# Design review: a nanobody against a NIPSNAP domain-containing protein

An arginine projecting from a strand was the most distinctive residue of this site on a NIPSNAP domain-containing protein from Alphaproteobacteria. The binder was a nanobody (VHH) of 122 residues. All structures and binding outcomes here were computed, and none was measured.

Target sequence, possibly one domain of the protein: MIIDHRTYTVRHGHMKQYLEQFERVALPIQLRHLGKFIGSFVSDIGPQNQVVHIWAYDDITDRETRRANMAADPEWQAFLTLNAGSFVAQENKILKPTTFTKL

Starting nanobody: DVQLVESGGGLVQPGGSLRLSCAASGFTFSDYIMGWFRQAPGKEREFIGAIYGKGGRTFYAVSVKGRFTISRDNSKNTLYLQMNSLRPEDTAVYYCAAARDDEALLEGLGYWGQGTLVTVSS

Numbering runs sequentially along each chain and follows no antibody scheme. That arginine, R6, formed a basic patch with the target's helical R63 and R67, facing D101, D102 and E103 of the binder's CDR3 loop. The binder's CDR2 lay along the target's helical stretch from I60 to A71. Each mutant was made from, and compared with, the best nanobody so far, called the template.

1. Under R57->A, predicted binding to the target was better. In CDR2, R57 had rested against target E64 and T65, whereas alanine only grazed them and A68. Binder D102 also lost its salt bridge to target R6. These losses did not explain the gain. A57 was carried forward.

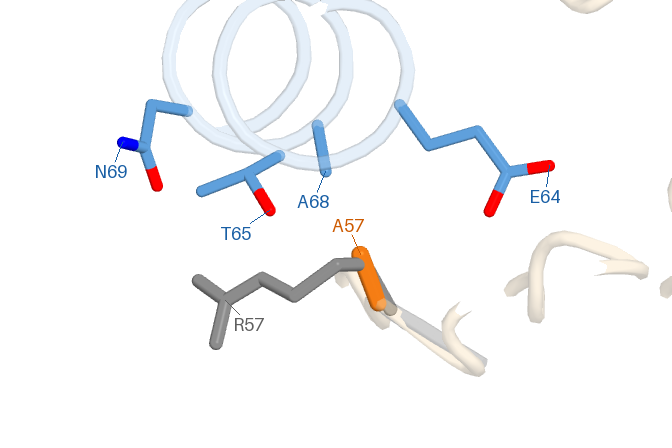
R57->A near target E64, T65 and A68, with the old side chain gray, the new one orange and target residues blue. In every panel, a dashed line is a polar contact in that particular model; the discussion ignores those that don't recur across predictions.

2. Modelled binding deteriorated after D101->T/E103->D. Neutral T101 kept the hydrogen bond to target Q90 but gave up the salt bridges to R6 and R63. The shorter D103 retained its polar contacts but no longer packed against target Y8. Either loss could have been responsible, and new CDR2 contacts with target E64 and R67 did not compensate.

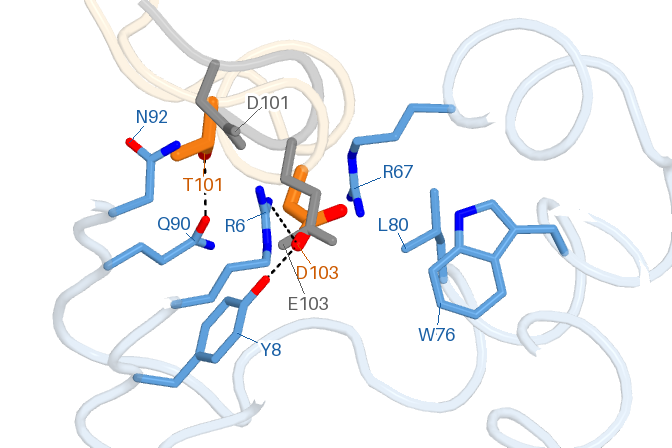
D101->T/E103->D with target R6, Y8, R67, Q90 and N92.

3. For G55->D/D102->E, binding was expected to fall sharply. The G55 backbone had hydrogen-bonded to target E64, and D102 had paired with target R67. The mutant could not be placed reliably, so its contacts were unknown. Repulsion between D55 and target E64 was plausible, as was a poor fit of the longer E102.

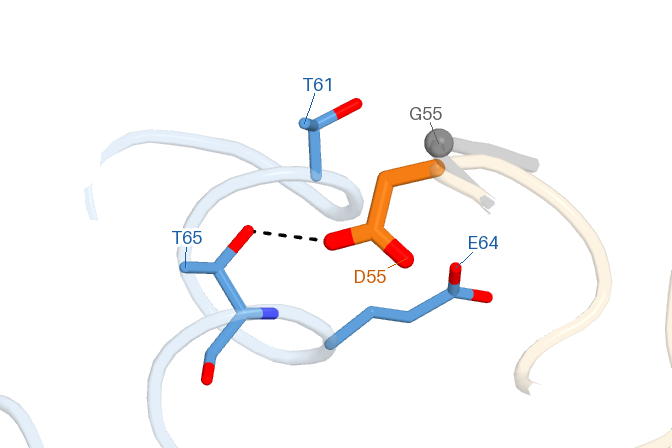
G55->D beside target T61, E64 and T65.

4. The prediction for G53->S/D101->P was a large setback. Serine, like glycine before it, hardly reached target E64. Proline lay against target Q90 and E91, without the aspartate's two salt bridges or its hydrogen bond. Lost charge and a constrained CDR3 backbone were likely costs, although the serine's share could not be separated.

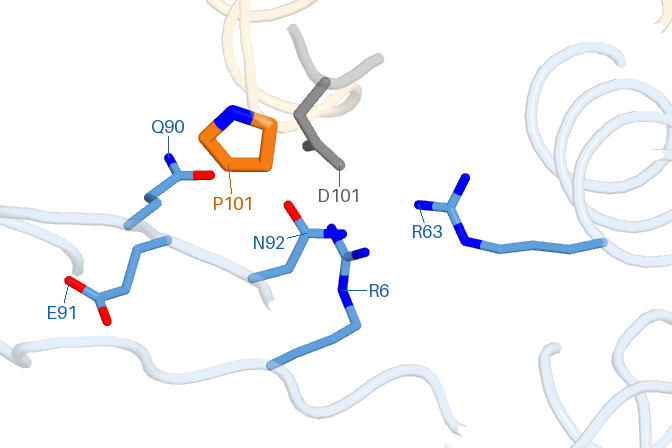
D101->P among target R6, R63, Q90, E91 and N92.

5. Under D101->E/E103->F, computed binding was worse. E101 preserved the salt bridges to target R6 and R63 and hydrogen-bonded to N92 in place of Q90. F103 leaned on target Q90, giving up the bridges to R6 and R67 and the contacts with Y8. That looked the greater chemical loss, but this pair alone could not establish it.

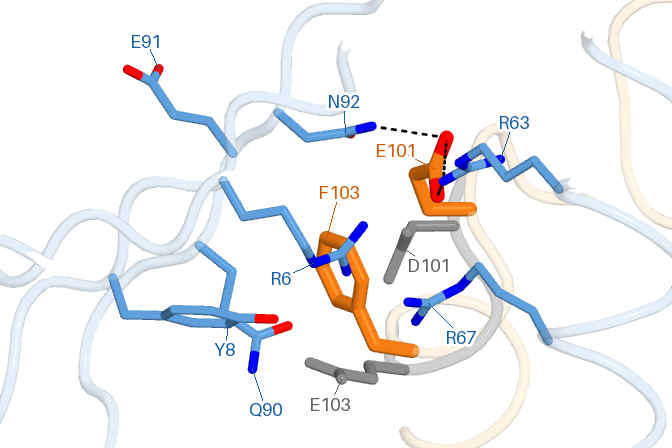
D101->E/E103->F with target R6, Y8, R63, R67, Q90 and N92.

6. Predicted binding improved after G55->S/A104->L. Serine kept the backbone hydrogen bond to target E64, added another through its hydroxyl, and nestled against T61 and E64. In CDR3, leucine reached target Q90, where alanine had made no lasting contact. Either mutation could have supplied the gain, and both joined A57 in the template.

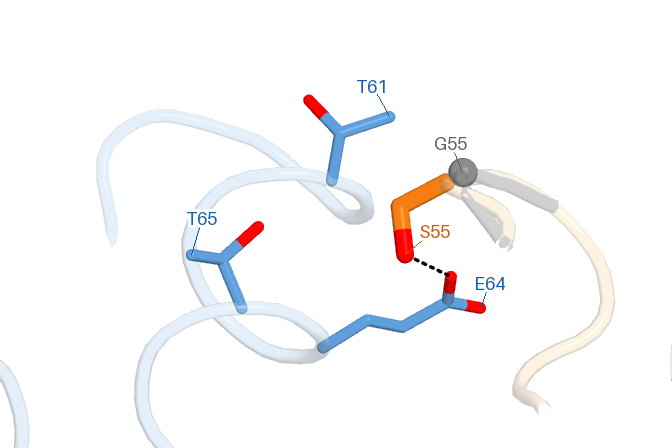
G55->S alongside target T61, E64 and T65.

7. For Y52->G, binding was expected to drop steeply. This CDR2 tyrosine had covered target E64, R67 and A68, while glycine only brushed E64. Binder D101 also lost hydrogen bonds to target Q90 and N92 and sat near the like-charged target D4. The ring probably both covered the helix and helped position the rest of the interface.

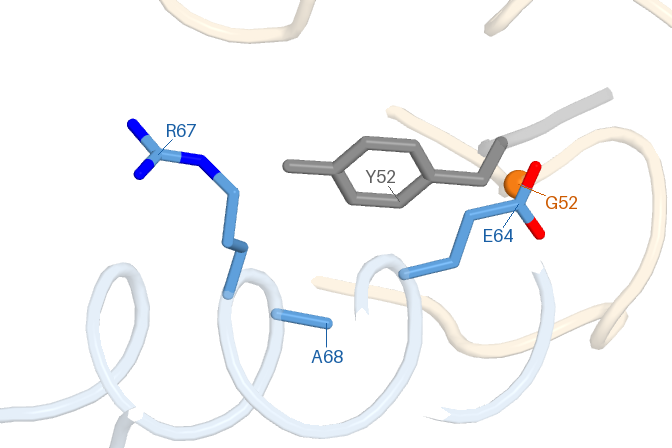
Y52->G facing target E64, R67 and A68.

8. D102->F amounted to a large predicted setback. The salt bridge to target R67 gave way to a nonpolar contact with A71. A bulky ring touching one alanine was apparently a poor exchange for a charge pair in this basic patch.

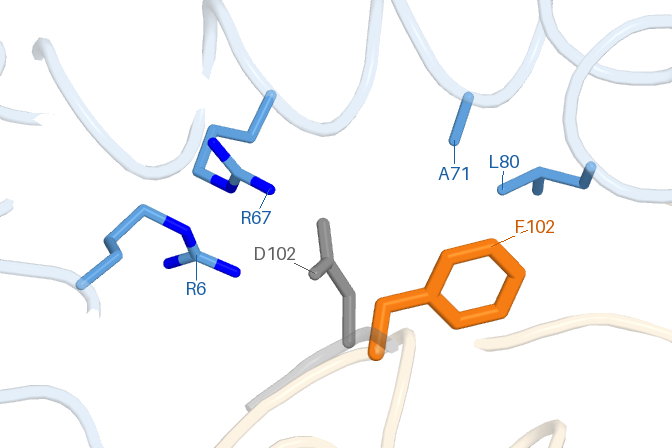
D102->F with target R6, R67, A71 and L80.

9. Under S55->T, modelled binding was worse. Threonine made the same contacts with target T61 and E64 as serine, including both hydrogen bonds, so the contacts left the result unexplained. Its extra methyl group may have suited the loop's shape less well.

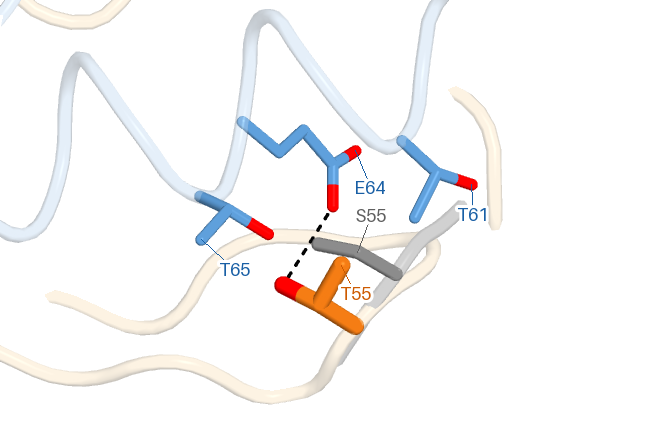
S55->T next to target T61, E64 and T65.

10. Computed binding deteriorated greatly after Y52->K/S55->G, and no dependable pose emerged. The mutations removed the ring lying across the target helix and the hydroxyl bonded to target E64. Because glycine at 55 had been tolerated in earlier templates, suspicion fell mainly on the lysine, which could have brought positive charge close to target R67.

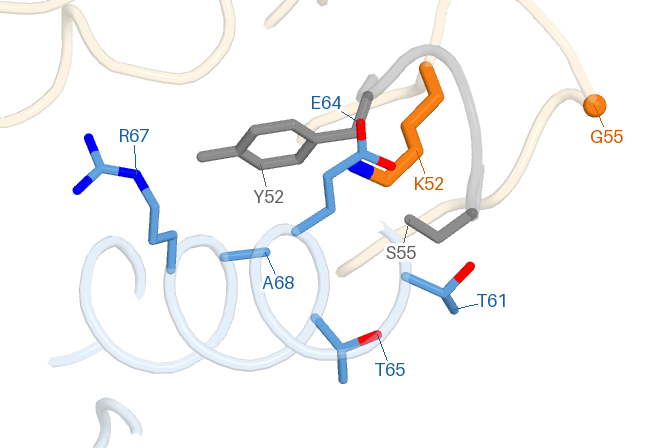
Y52->K/S55->G with target T61, E64, R67 and A68.

11. For Y52->L, binding was predicted to fall heavily. Tyrosine had spanned target E64, R67 and A68, but the leucine mutant could not be positioned with confidence. Hydrophobicity alone seemed insufficient, perhaps because a branched side chain lacks a ring's broad, flat face.

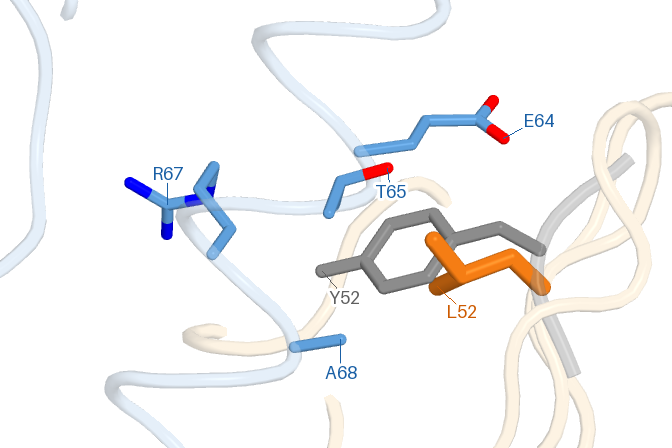
Y52->L opposite target E64, T65, R67 and A68.

12. The computed result for F59->M was a setback. In CDR2, phenylalanine had contacted both target A68 and A71, while methionine reached only A71. Alanines leave a shallow surface on a helix, which the rigid ring probably covered better than a flexible chain.

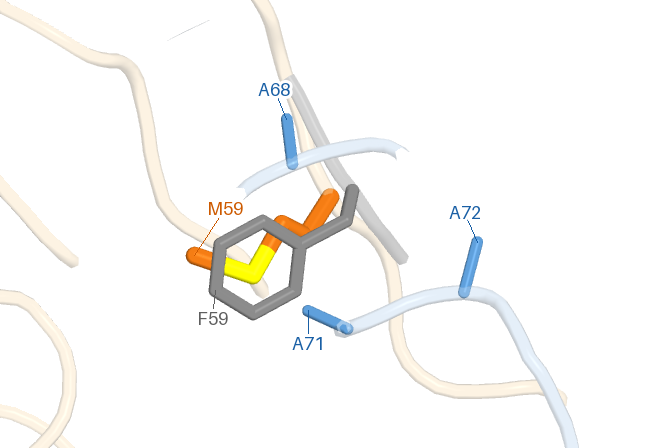
F59->M near target A68, A71 and A72.

13. Under E103->F alone, predicted binding was worse. The ring packed against target Y8, F87 and Q90 but forfeited the salt bridges to R6 and R67 and the hydrogen bond to Y8. Binder D101 also lost its hydrogen bond to target N92. Extra packing apparently could not replace this polar network, supporting the reading of mutant 5.

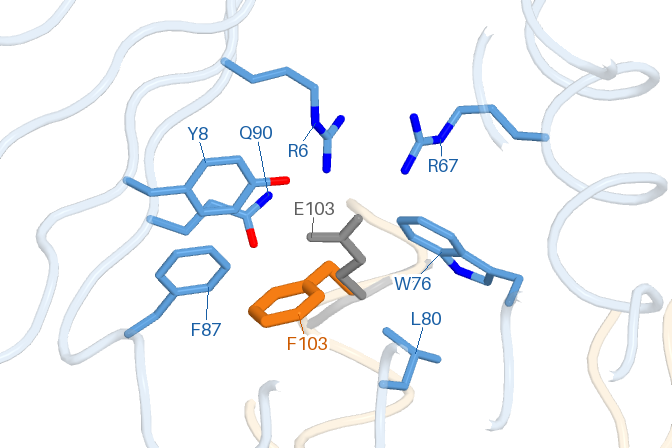
E103->F among target R6, Y8, R67, F87 and Q90.

14. Modelled binding remained comparable after K54->A/L104->H. Alanine lost the lysine's packing against target I60 and E64 but kept the backbone hydrogen bond to E64. Histidine stayed against target Q90 and bonded to its backbone, while binder D101 lost its own bond to Q90. Both positions may have been tolerant, or the effects may have cancelled. The template stayed unchanged.

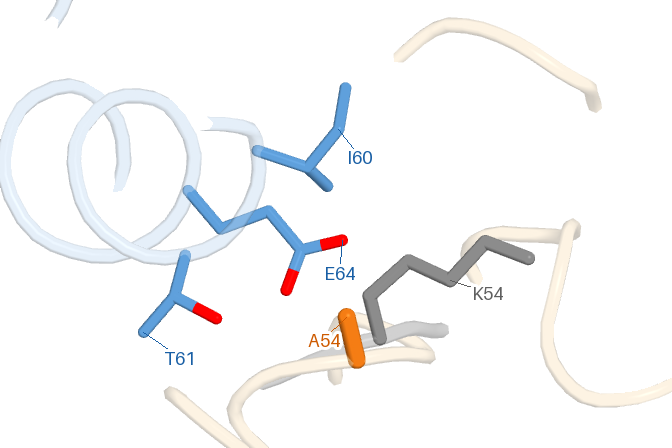
K54->A beside target I60, T61 and E64.

15. For Y52->F/E107->L, binding was expected to rise. Phenylalanine still covered target E64, R67 and A68, suggesting that the tyrosine hydroxyl was dispensable. In CDR3, E107 had lacked a stable partner, whereas leucine met target L80. Binder L106, E103 and D102 also gained packing against target L80, W76 and R67, respectively. The wider hydrophobic contact was a plausible cause, though neither mutation was tested alone. Both entered the template.

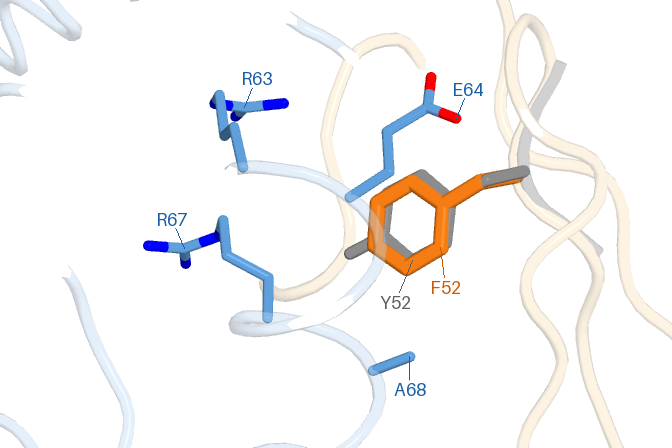
Y52->F with target R63, E64, R67 and A68.

16. S55->D/D101->E was a severe predicted setback, with no trustworthy pose. S55 had hydrogen-bonded to target E64, and D101 had bridged target R6 and R63. Since E101 had kept those bridges in mutant 5, and D55 had also featured in mutant 3, an acid facing target E64 was the likelier cause, though an unproven one.

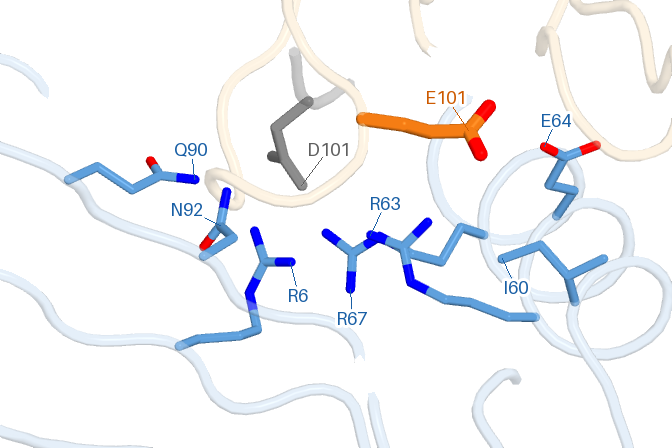
D101->E, overlaid on the earlier design's pose, with target R6, R63, Q90 and N92.

17. Under F52->L/E103->D, computed binding was far worse. Leucine touched target E64 but missed R67 and A68. Aspartate kept the salt bridges and the contacts with target Y8 but fell short of W76 and L80. Both mutations reduced coverage, which a new contact between binder L107 and target A84 apparently could not offset.

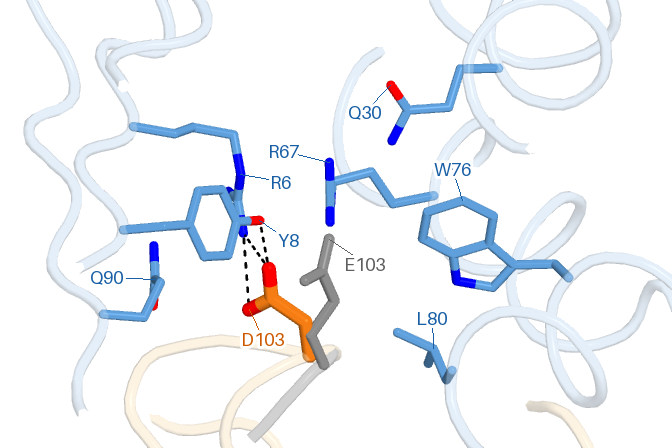
E103->D among target R6, Y8, R67, W76 and L80.

18. Predicted binding deteriorated sharply after F52->K/E103->M. No reliable pose was obtained, so only the old contacts offered guidance. Lysine removed the ring from the target helix, and neutral methionine could not reproduce the salt bridges to target R6 and R67. Both loops had probably lost an anchor.

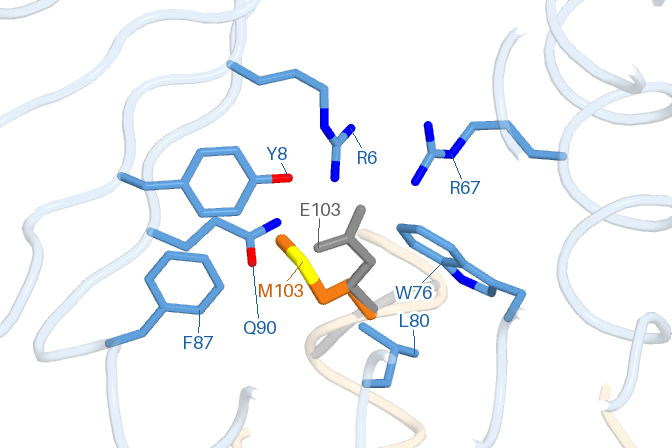
E103->M, overlaid on the earlier design's pose, with target R6, Y8, R67, W76 and L80.

The best design overall was mutant 15, carrying Y52->F/G55->S/R57->A/A104->L/E107->L relative to the start. Its predicted binding was far better than that of the starting nanobody, and its interface was modelled with confidence.

Final nanobody: DVQLVESGGGLVQPGGSLRLSCAASGFTFSDYIMGWFRQAPGKEREFIGAIFGKSGATFYAVSVKGRFTISRDNSKNTLYLQMNSLRPEDTAVYYCAAARDDELLLLGLGYWGQGTLVTVSS

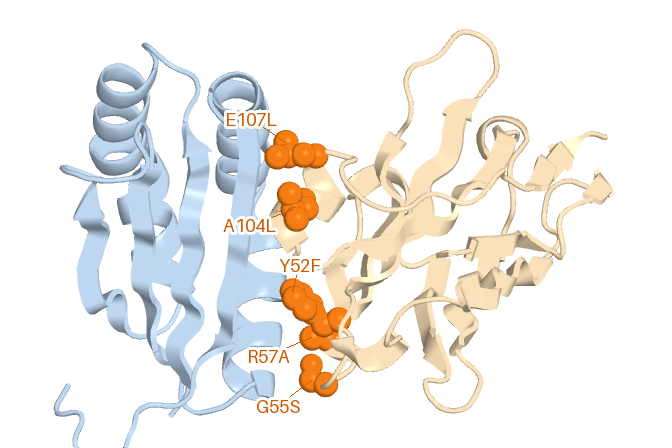
The final complex, with the target pale blue, the binder pale orange and the side chains that differ from the start as orange spheres.

In CDR3, the predictions favored three acids facing the target's arginines: D101 toward R6 and R63, D102 toward R67, and the longer E103 toward R6, R67 and Y8. Every mutant that removed one of these charges fared worse, and exchanges between aspartate and glutamate, tried only alongside other mutations, never came out ahead. Leucines at binder 104 and 107, against target Q90 and L80, each belonged to a favored pair of mutations, so nonpolar bulk seemed best placed beside the acids.

In CDR2, the predictions favored aromatic rings on the target helix, with binder 52 over target E64, R67 and A68, and binder 59 over target A68 and A71. They also preferred alanine to arginine at 57, and a small hydrogen-bonding serine at 55 facing target E64. They argued against glycine, leucine or lysine at 52, methionine at 59, and threonine or, less certainly, aspartate at 55.